Reading a nanobody interface on a DNA ligase D phosphoesterase domain

The surface this nanobody covers is a patch of strands and loops on an Actinomycetota protein containing a DNA ligase D 3'-phosphoesterase domain, and it mixes leucines and other nonpolar residues with acidic and basic ones. All structures and binding outcomes here are predictions, with no experimental measurement behind them.

Target sequence: MPRYVIQLHQARSLHYDFRLEVDGVLRSWAVPKGPSEDPAEKRLAVQVPDHSLAHGDYEGPNVEIWDRGTYASLTDGSFAAALDNGHASFTLDGERLQGDWTLHRTSDGEKPQWLLIKKRA

Starting nanobody: QVQLQESGGGLVQPGGSLRLSCAASGLTSTPRFMSWYRQAPGKERELVATTGSSGGRAQYADSVKGRFTISRDNAKNTVSLQMNSLKPEDTAVYYCNLEVRISGRYKSYWGQGTQVTVSS

The two are predicted to dock like this:
């Protein structure tokens, strides 16, 4: 089962790093306000560089694992292709988060912006 | 049965200080996270400060960093928030939150909230 992890990170600002295991790396987004379980809330997720799988286990003075678990794709075909196309749905089964979620890209560029959304049950 | 008792809220002038405290009873294990949230009228509840059990530093919202200090006492299952240099924008109901791992999932416990009002 592919894994996900959310790390609470105190850099210059407090944010959450949301990471999905895809094809041997952690595809990663910085989510300043963190995920919301309210389907009406669309949380900004700024795409950041991929990280190694081992980084998903990292904890340090300014980084704490906030949530972890596994995910399952809700897309037909390749999940990697869905992410590359800017729209991917998945089910989380973690210590904190469960249920169906969507990542949707709203802008391209150097740091693409996405929305992280809890789907209605 | 888990119960959380918050204390320490009140009315204070700008620049003043308050110390919030939250004591938990009925817990079967040490919480993984102890946190303070706040909610101002018309706004979402927001994380103010959190501290984990793993020895990492406490984490703070940008708006309170340097002014607020969270601390926890695992033996007493108590979390406190020292609030210094208070501003009118800190006015909110403050909620204690404890999260305990039970059967591979977190269970979240919330206090009833304590009002903090910063006004001249």
């Amino acid at each position: 089962m592919p894994r996900y992890v959310i790390q609470l990170h105190q850099a210059r600002s407090l944010h959450y790093d949301f990471r999905l295991e895809v094809d041997g790396v952690l595809r990663s987004w910085a989510v300043p306000k963190g995920p919301s379980e309210d389907p009406a809330e669309k949380r900004l997720a700024v795409q950041v560089p991929d990280h190694s799988l081992a980084h998903g286990d990292y904890e340090g003075p300014n980084v704490e694992i906030w949530d972890r678990g596994t995910y399952a794709s809700l897309t037909d075909g390749s999940f990697a292709a869905a992410l590359d196309n800017g729209h991917a749905s998945f089910t989380l089964d973690g210590e904190r988060l469960q249920g169906d979620w969507t990542l949707h890209r709203t802008s391209d560029g150097e740091k693409p912006q996405w929305l992280l959304i809890k789907k209605r049950a | 049965q888990v119960q959380l008792q918050e204390s320490g809220g009140g009315l204070v002038q700008p620049g003043g200080s308050l110390r919030l405290s939250c004591a938990a009873s009925g817990l079967t294990s040490t919480p993984r996270f102890m946190s303070w949230y706040r909610q101002a009228p018309g706004k979402e509840r927001e994380l103010v400060a959190t501290t984990g059990s793993s020895g990492g530093r406490a984490q703070y919202a940008d708006s309170v960093k340097g002014r607020f200090t969270i601390s926890r006492d695992n033996a007493k299952n108590t979390v406190s928030l020292q609030m210094n240099s208070l501003k009118p924008e800190d006015t909110a109901v403050y909620y204690c939150n404890l999260e305990v791992r039970i059967s591979g999932r977190y269970k979240s416990y919330w206090g009833q909230g304590t009002q903090v009002t910063v006004s001249s």

Residues are numbered sequentially along each chain, without an antibody scheme. At the start, the binder's CDR1 lies against target Glu59, Glu64 and Arg96, its CDR2 spans Leu8, Leu14, Pro61 and Glu64, and its CDR3 meets the stretch from Asp93 to Gln98. Each step makes one replacement in the best design so far and is judged against that design.

Step 1. What does G56W, in CDR2, do to binding?

Result: It greatly weakens predicted binding. Binder Gly56 only grazes target Gly60, and with tryptophan there the complex cannot be modelled reliably. The loop may lack room for so large a ring, or may need a backbone shape that glycine allows. Gly56 stays.

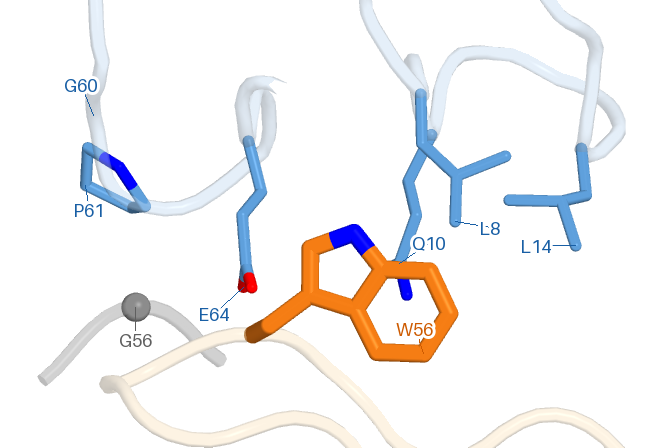
G56W near target Gly60, Pro61 and Glu64, with the old side chain in gray, the new one in orange and target residues in blue. These views use one predicted model apiece and draw its polar contacts as dashes; the discussion ignores those that don't recur across predictions.

Step 2. What would you expect if F33K were applied to CDR1?

Result: Expect much weaker binding. Binder Phe33 rests against target Glu64 and Arg96, whereas the lysine variant finds no convincing placement. A positive charge might seem to suit the glutamate, but it probably cannot make up for losing a broad, flat ring. Phe33 is kept.

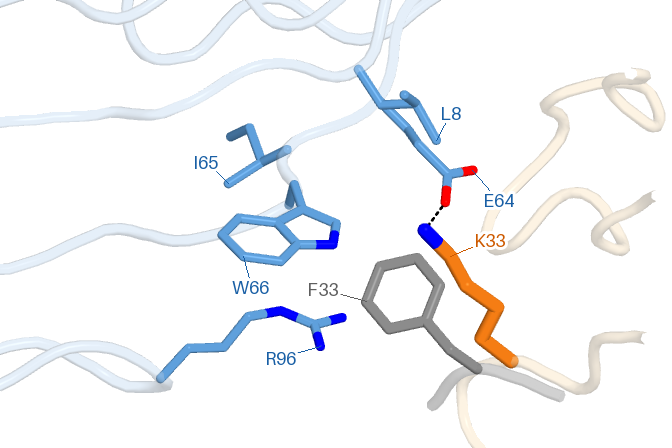
F33K with target Glu64, Trp66 and Arg96.

Step 3. Would R101Y, in CDR3, help or hurt the interaction?

Result: It is predicted to hurt badly. Binder Arg101 forms a salt bridge with target Glu95, and the tyrosine variant yields no dependable model of the complex. Losing the charge pair may matter in this particular design, though there are no new contacts to check that against. The replacement is dropped.

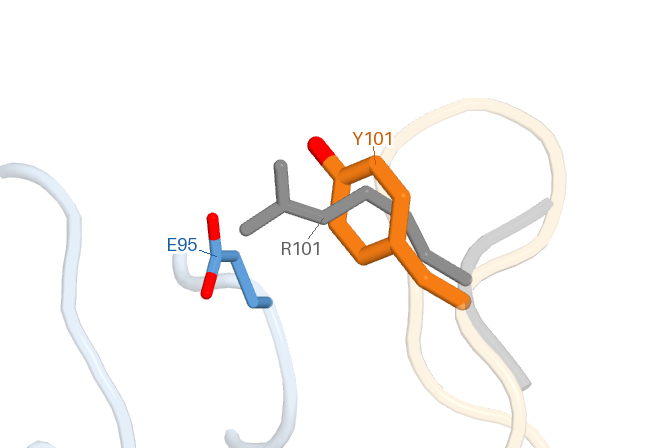
R101Y beside target Glu95.

Step 4. Is the interaction likely to be reinforced by Q59V, in CDR2?

Result: No, it is likely undermined in the model. Binder Gln59 lies against target Leu8 and Leu14, and valine touches both as well as Gln10, so the contacts alone do not explain the loss. A short, branched side chain may fill this space less well than a long, flexible one. Gln59 remains.

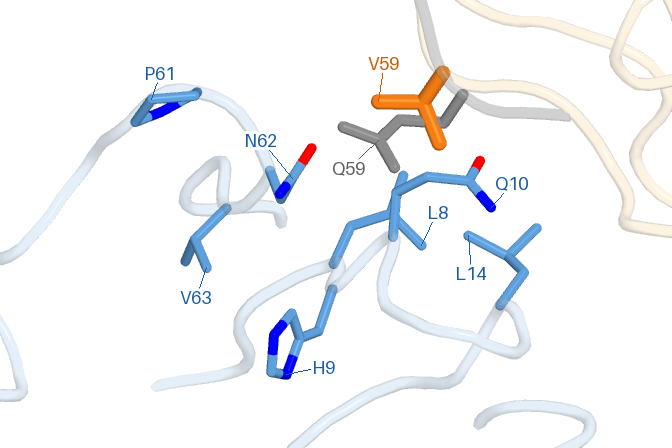
Q59V among target Leu8, Gln10 and Leu14.

Step 5. What does G52A, in CDR2, do to binding?

Result: It strengthens predicted binding. Binder Gly52 hardly reaches target Glu64, while alanine's methyl group settles against it. The methyl probably fills a small gap, and may also steady the backbone. Ala52 is carried forward.

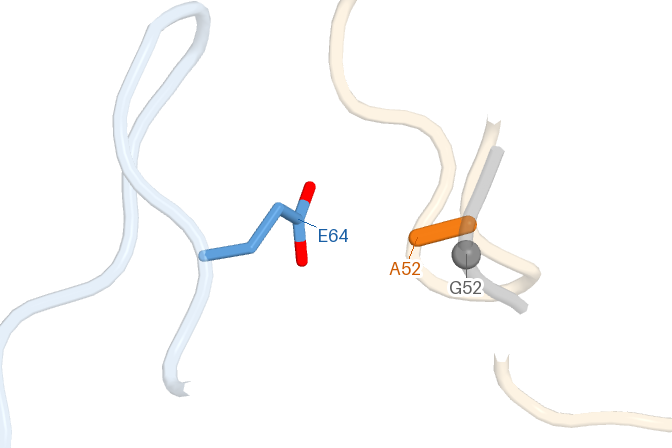
G52A beside target Glu64.

Step 6. What would you expect from T50I, in CDR2?

Result: Expect much stronger binding. Binder Thr50 makes only glancing contact with target Leu8, but isoleucine packs against it. Both side chains branch close to the backbone, so the gain plausibly comes from trading a hydroxyl for more hydrocarbon next to a leucine. Ile50 joins Ala52 in the best design so far.

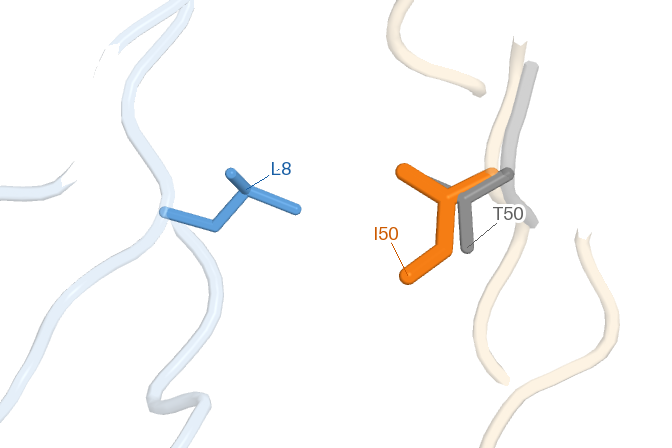
T50I beside target Leu8.

Step 7. Would Y106H, in CDR3, help or hurt?

Result: It hurts predicted binding severely. Binder Tyr106 makes a backbone-to-backbone hydrogen bond with target Glu95 and lies against Glu95 and Arg96. Histidine keeps all of this and adds a hydrogen bond to Glu95, so the contacts do not account for the drop. Perhaps the smaller, more polar ring covers this surface less well. Tyr106 stays.

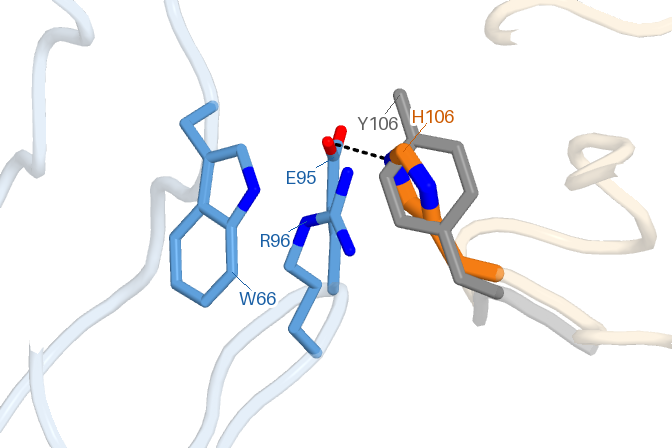
Y106H with target Trp66, Glu95 and Arg96.

Step 8. Is the interaction likely to be reinforced by Y106K?

Result: No, the prediction has it badly undermined. Where binder Tyr106 sits against target Glu95 and Arg96, lysine leaves the nanobody without a reliable placement. Together with the histidine variant, this suggests that tyrosine's large ring is worth more here than a polar partner for Glu95. Tyrosine is again retained.

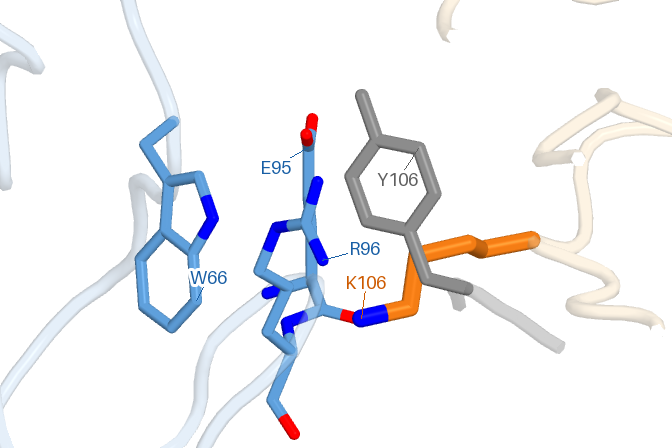
Y106K with target Trp66, Glu95 and Arg96.

Step 9. What does Q59M, in CDR2, do to binding?

Result: It strengthens binding in the model. In the best design so far, binder Gln59 hydrogen-bonds to the backbone of target Leu8 and Gln10 and touches both, along with Leu14. Methionine gives up those bonds but keeps the packing and extends it to Asn62 and Val63. Binder Arg57 also gains a hydrogen bond to target Asn62. Given the loss with valine, reach seems to matter as well as nonpolar character. Met59 is carried forward.

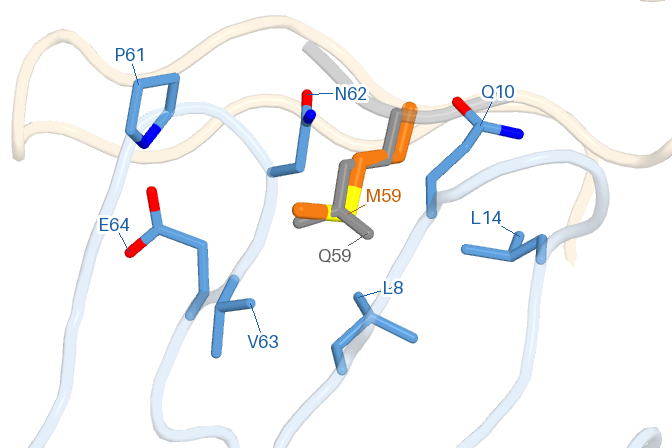
Q59M among target Leu8, Gln10, Leu14, Asn62 and Val63.

Step 10. What would you expect if F33L were made in CDR1?

Result: Expect far weaker binding. Binder Phe33 now rests on target Glu64 and Trp66, and leucine keeps only Glu64. The interface shifts too: binder Ala52 and Ser54 lose their contacts with Glu64, Arg57 loses its backbone bond to target Pro61, and Arg32 comes near the like charge of target Arg68. New contacts from binder Tyr37 to Trp66 and Leu47 to Leu8 evidently do not compensate. The ring may help seat the neighbouring loop, and it stays.

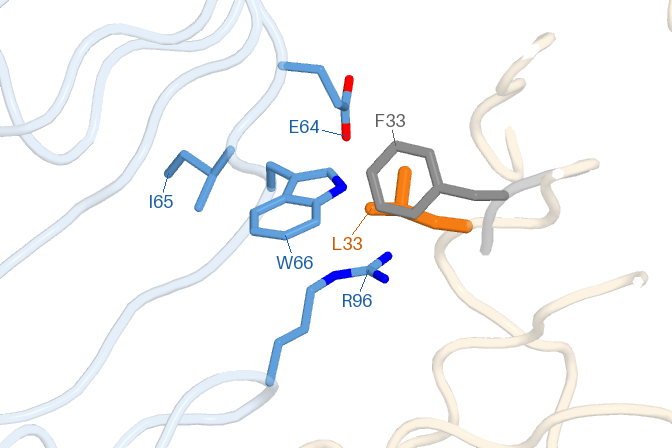
F33L with target Glu64, Trp66 and Arg96.

Step 11. Would A52R, in CDR2, help or hurt?

Result: It is predicted to hurt. Binder Ala52 simply touches target Glu64. Arginine keeps that contact and adds a salt bridge to it, plus hydrogen bonds to the backbone of Gly60, Pro61 and Val63, while binder Phe33 gains contact with target Arg96. These additions do not explain a loss. Possibly, burying a large charged group in a space suited to a methyl costs more than the bonds return. Ala52 is kept.

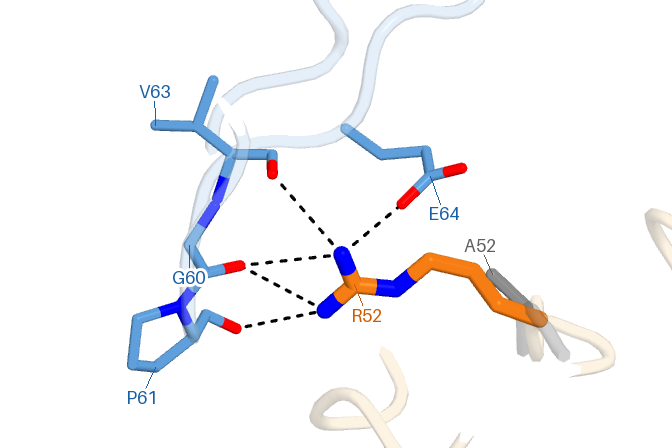
A52R with target Gly60, Pro61, Val63 and Glu64.

Step 12. Is the interaction likely to be reinforced by R101Q, in CDR3?

Result: No, predicted binding is left about as it is. Binder Arg101 packs and forms a salt bridge with target Glu95, but also sits near the positive Arg68. Glutamine makes just a hydrogen bond to Glu95, and binder Met59 picks up contact with target Glu64. The lost attraction and the relieved repulsion may roughly cancel. Arg101 remains.

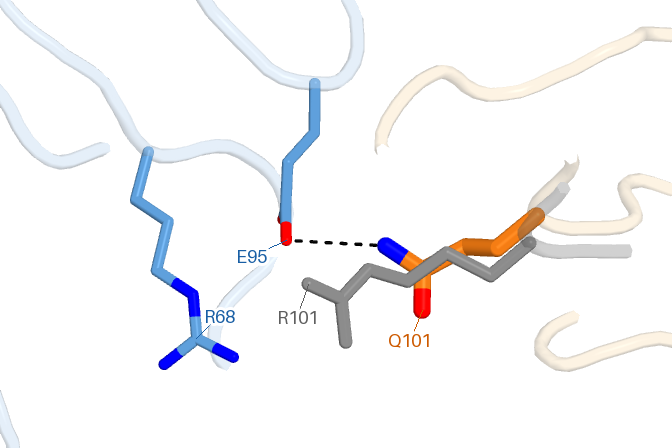
R101Q with target Arg68 and Glu95.

Step 13. What does R101Y do to binding when made in the present best design?

Result: Nothing notable; predicted binding holds steady. Binder Tyr101 packs against target Glu95 and hydrogen-bonds to it, replacing arginine's salt bridge and removing the like charge near Arg68. Binder Arg57 loses its bond to target Asn62. The same replacement was very costly in step 3, so the improved CDR2 packing may now hold the complex with less help from this position. The design keeps Arg101.

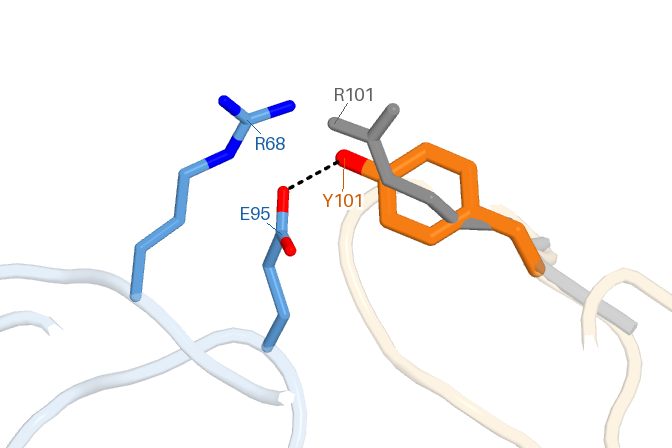
R101Y with target Arg68 and Glu95.

Step 14. What would you expect from R57Q, in CDR2?

Result: Expect roughly unchanged binding. Like arginine, glutamine at binder position 57 lies against target Pro61 and bonds to it backbone to backbone, though the hydrogen bond to Asn62 disappears. That bond and the positive charge seem to add little. The replacement is not adopted.

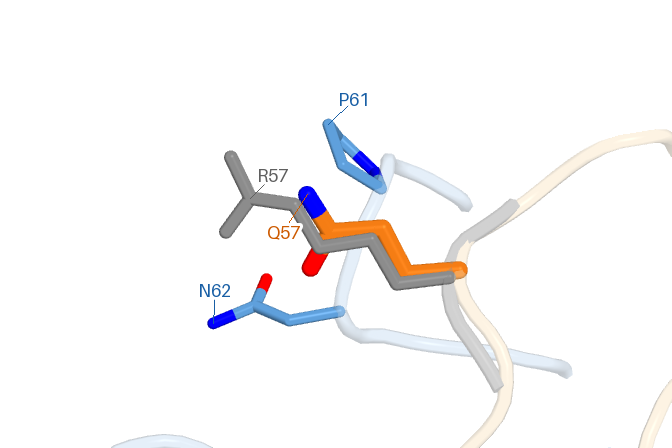
R57Q with target Pro61 and Asn62.

Step 15. Would S54T, in CDR2, help or hurt?

Result: Neither, really, according to the prediction. Binder Ser54 hydrogen-bonds to target Glu64, and so does threonine. Both offer a hydroxyl, and the extra methyl apparently finds nothing useful to touch. Ser54 stays.

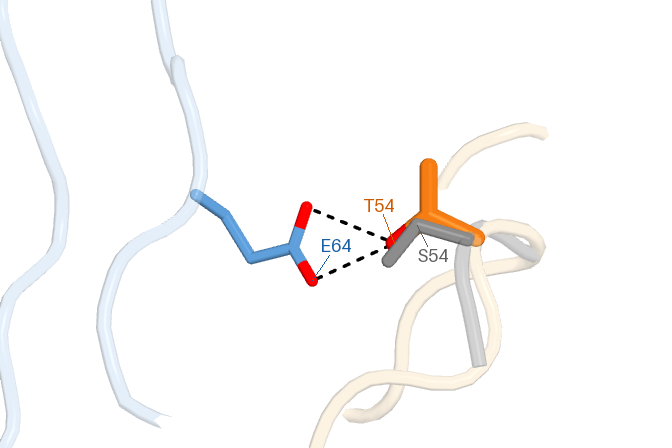
S54T beside target Glu64.

Step 16. Is the interaction likely to be reinforced by F33T, in CDR1?

Result: No, it is severely undermined in the model. Binder Phe33 packs against target Glu64 and Trp66, while threonine merely brushes Arg96. Binder Ser54 loses its hydrogen bond to Glu64, and Arg57 loses its bonds to target Pro61 and Asn62. As with leucine, removing the ring appears to unsettle CDR2. Phe33 is retained.

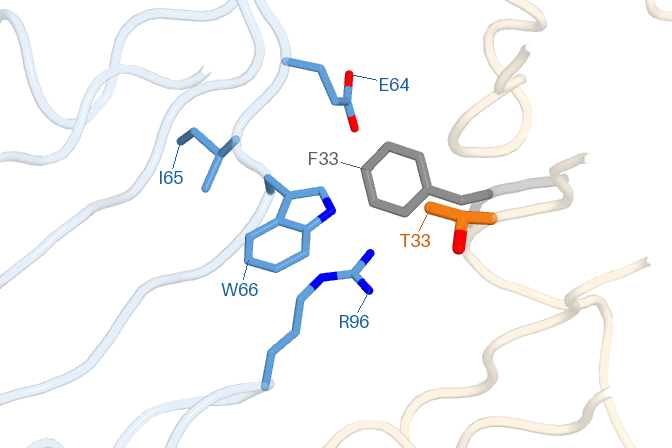
F33T with target Glu64, Trp66 and Arg96.

The best design overall is the one from step 9, carrying T50I/G52A/Q59M. It is predicted to bind far better than the starting nanobody, and its interface is modelled with confidence.

Final nanobody: QVQLQESGGGLVQPGGSLRLSCAASGLTSTPRFMSWYRQAPGKERELVAITASSGGRAMYADSVKGRFTISRDNAKNTVSLQMNSLKPEDTAVYYCNLEVRISGRYKSYWGQGTQVTVSS

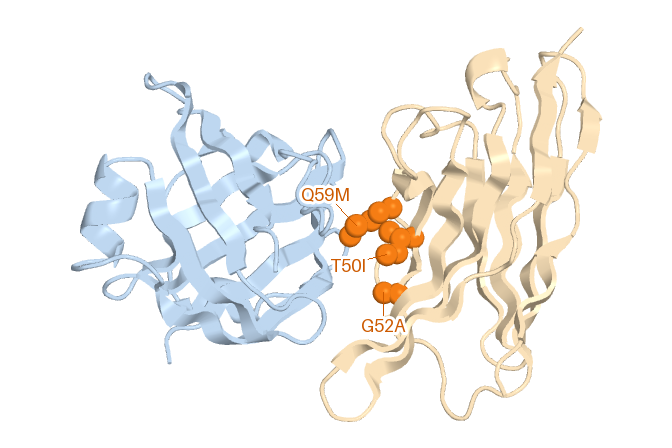
The whole final complex, with the target in pale blue, the binder in pale orange and the side chains of T50I/G52A/Q59M as orange spheres.

For this target, the predictions favor well-fitted nonpolar side chains in CDR2: isoleucine at binder position 50 against target Leu8, a small alanine at 52 against Glu64, and a long, flexible methionine at 59 spanning Leu8, Leu14 and Val63. They also favor keeping two aromatic residues, Phe33 against target Glu64 and Trp66, and Tyr106 against Glu95 and Arg96.

Other binder positions look more tolerant. Serine or threonine serves at 54, arginine or glutamine at 57 and, once CDR2 is well packed, arginine, glutamine or tyrosine at 101. Salt bridges from binder Arg32 to target Glu59 and Glu64, Glu44 to Arg43, Glu99 to Arg96 and Arg105 to Asp93 appear in both the starting and final models, but their worth is untested.

The predictions argue against bulk at 52 or 56, a short branched residue at 59, and giving up the native ring at 33 or 106. Extra hydrogen bonds or salt bridges are no guarantee here, as every predicted gain comes with closer packing.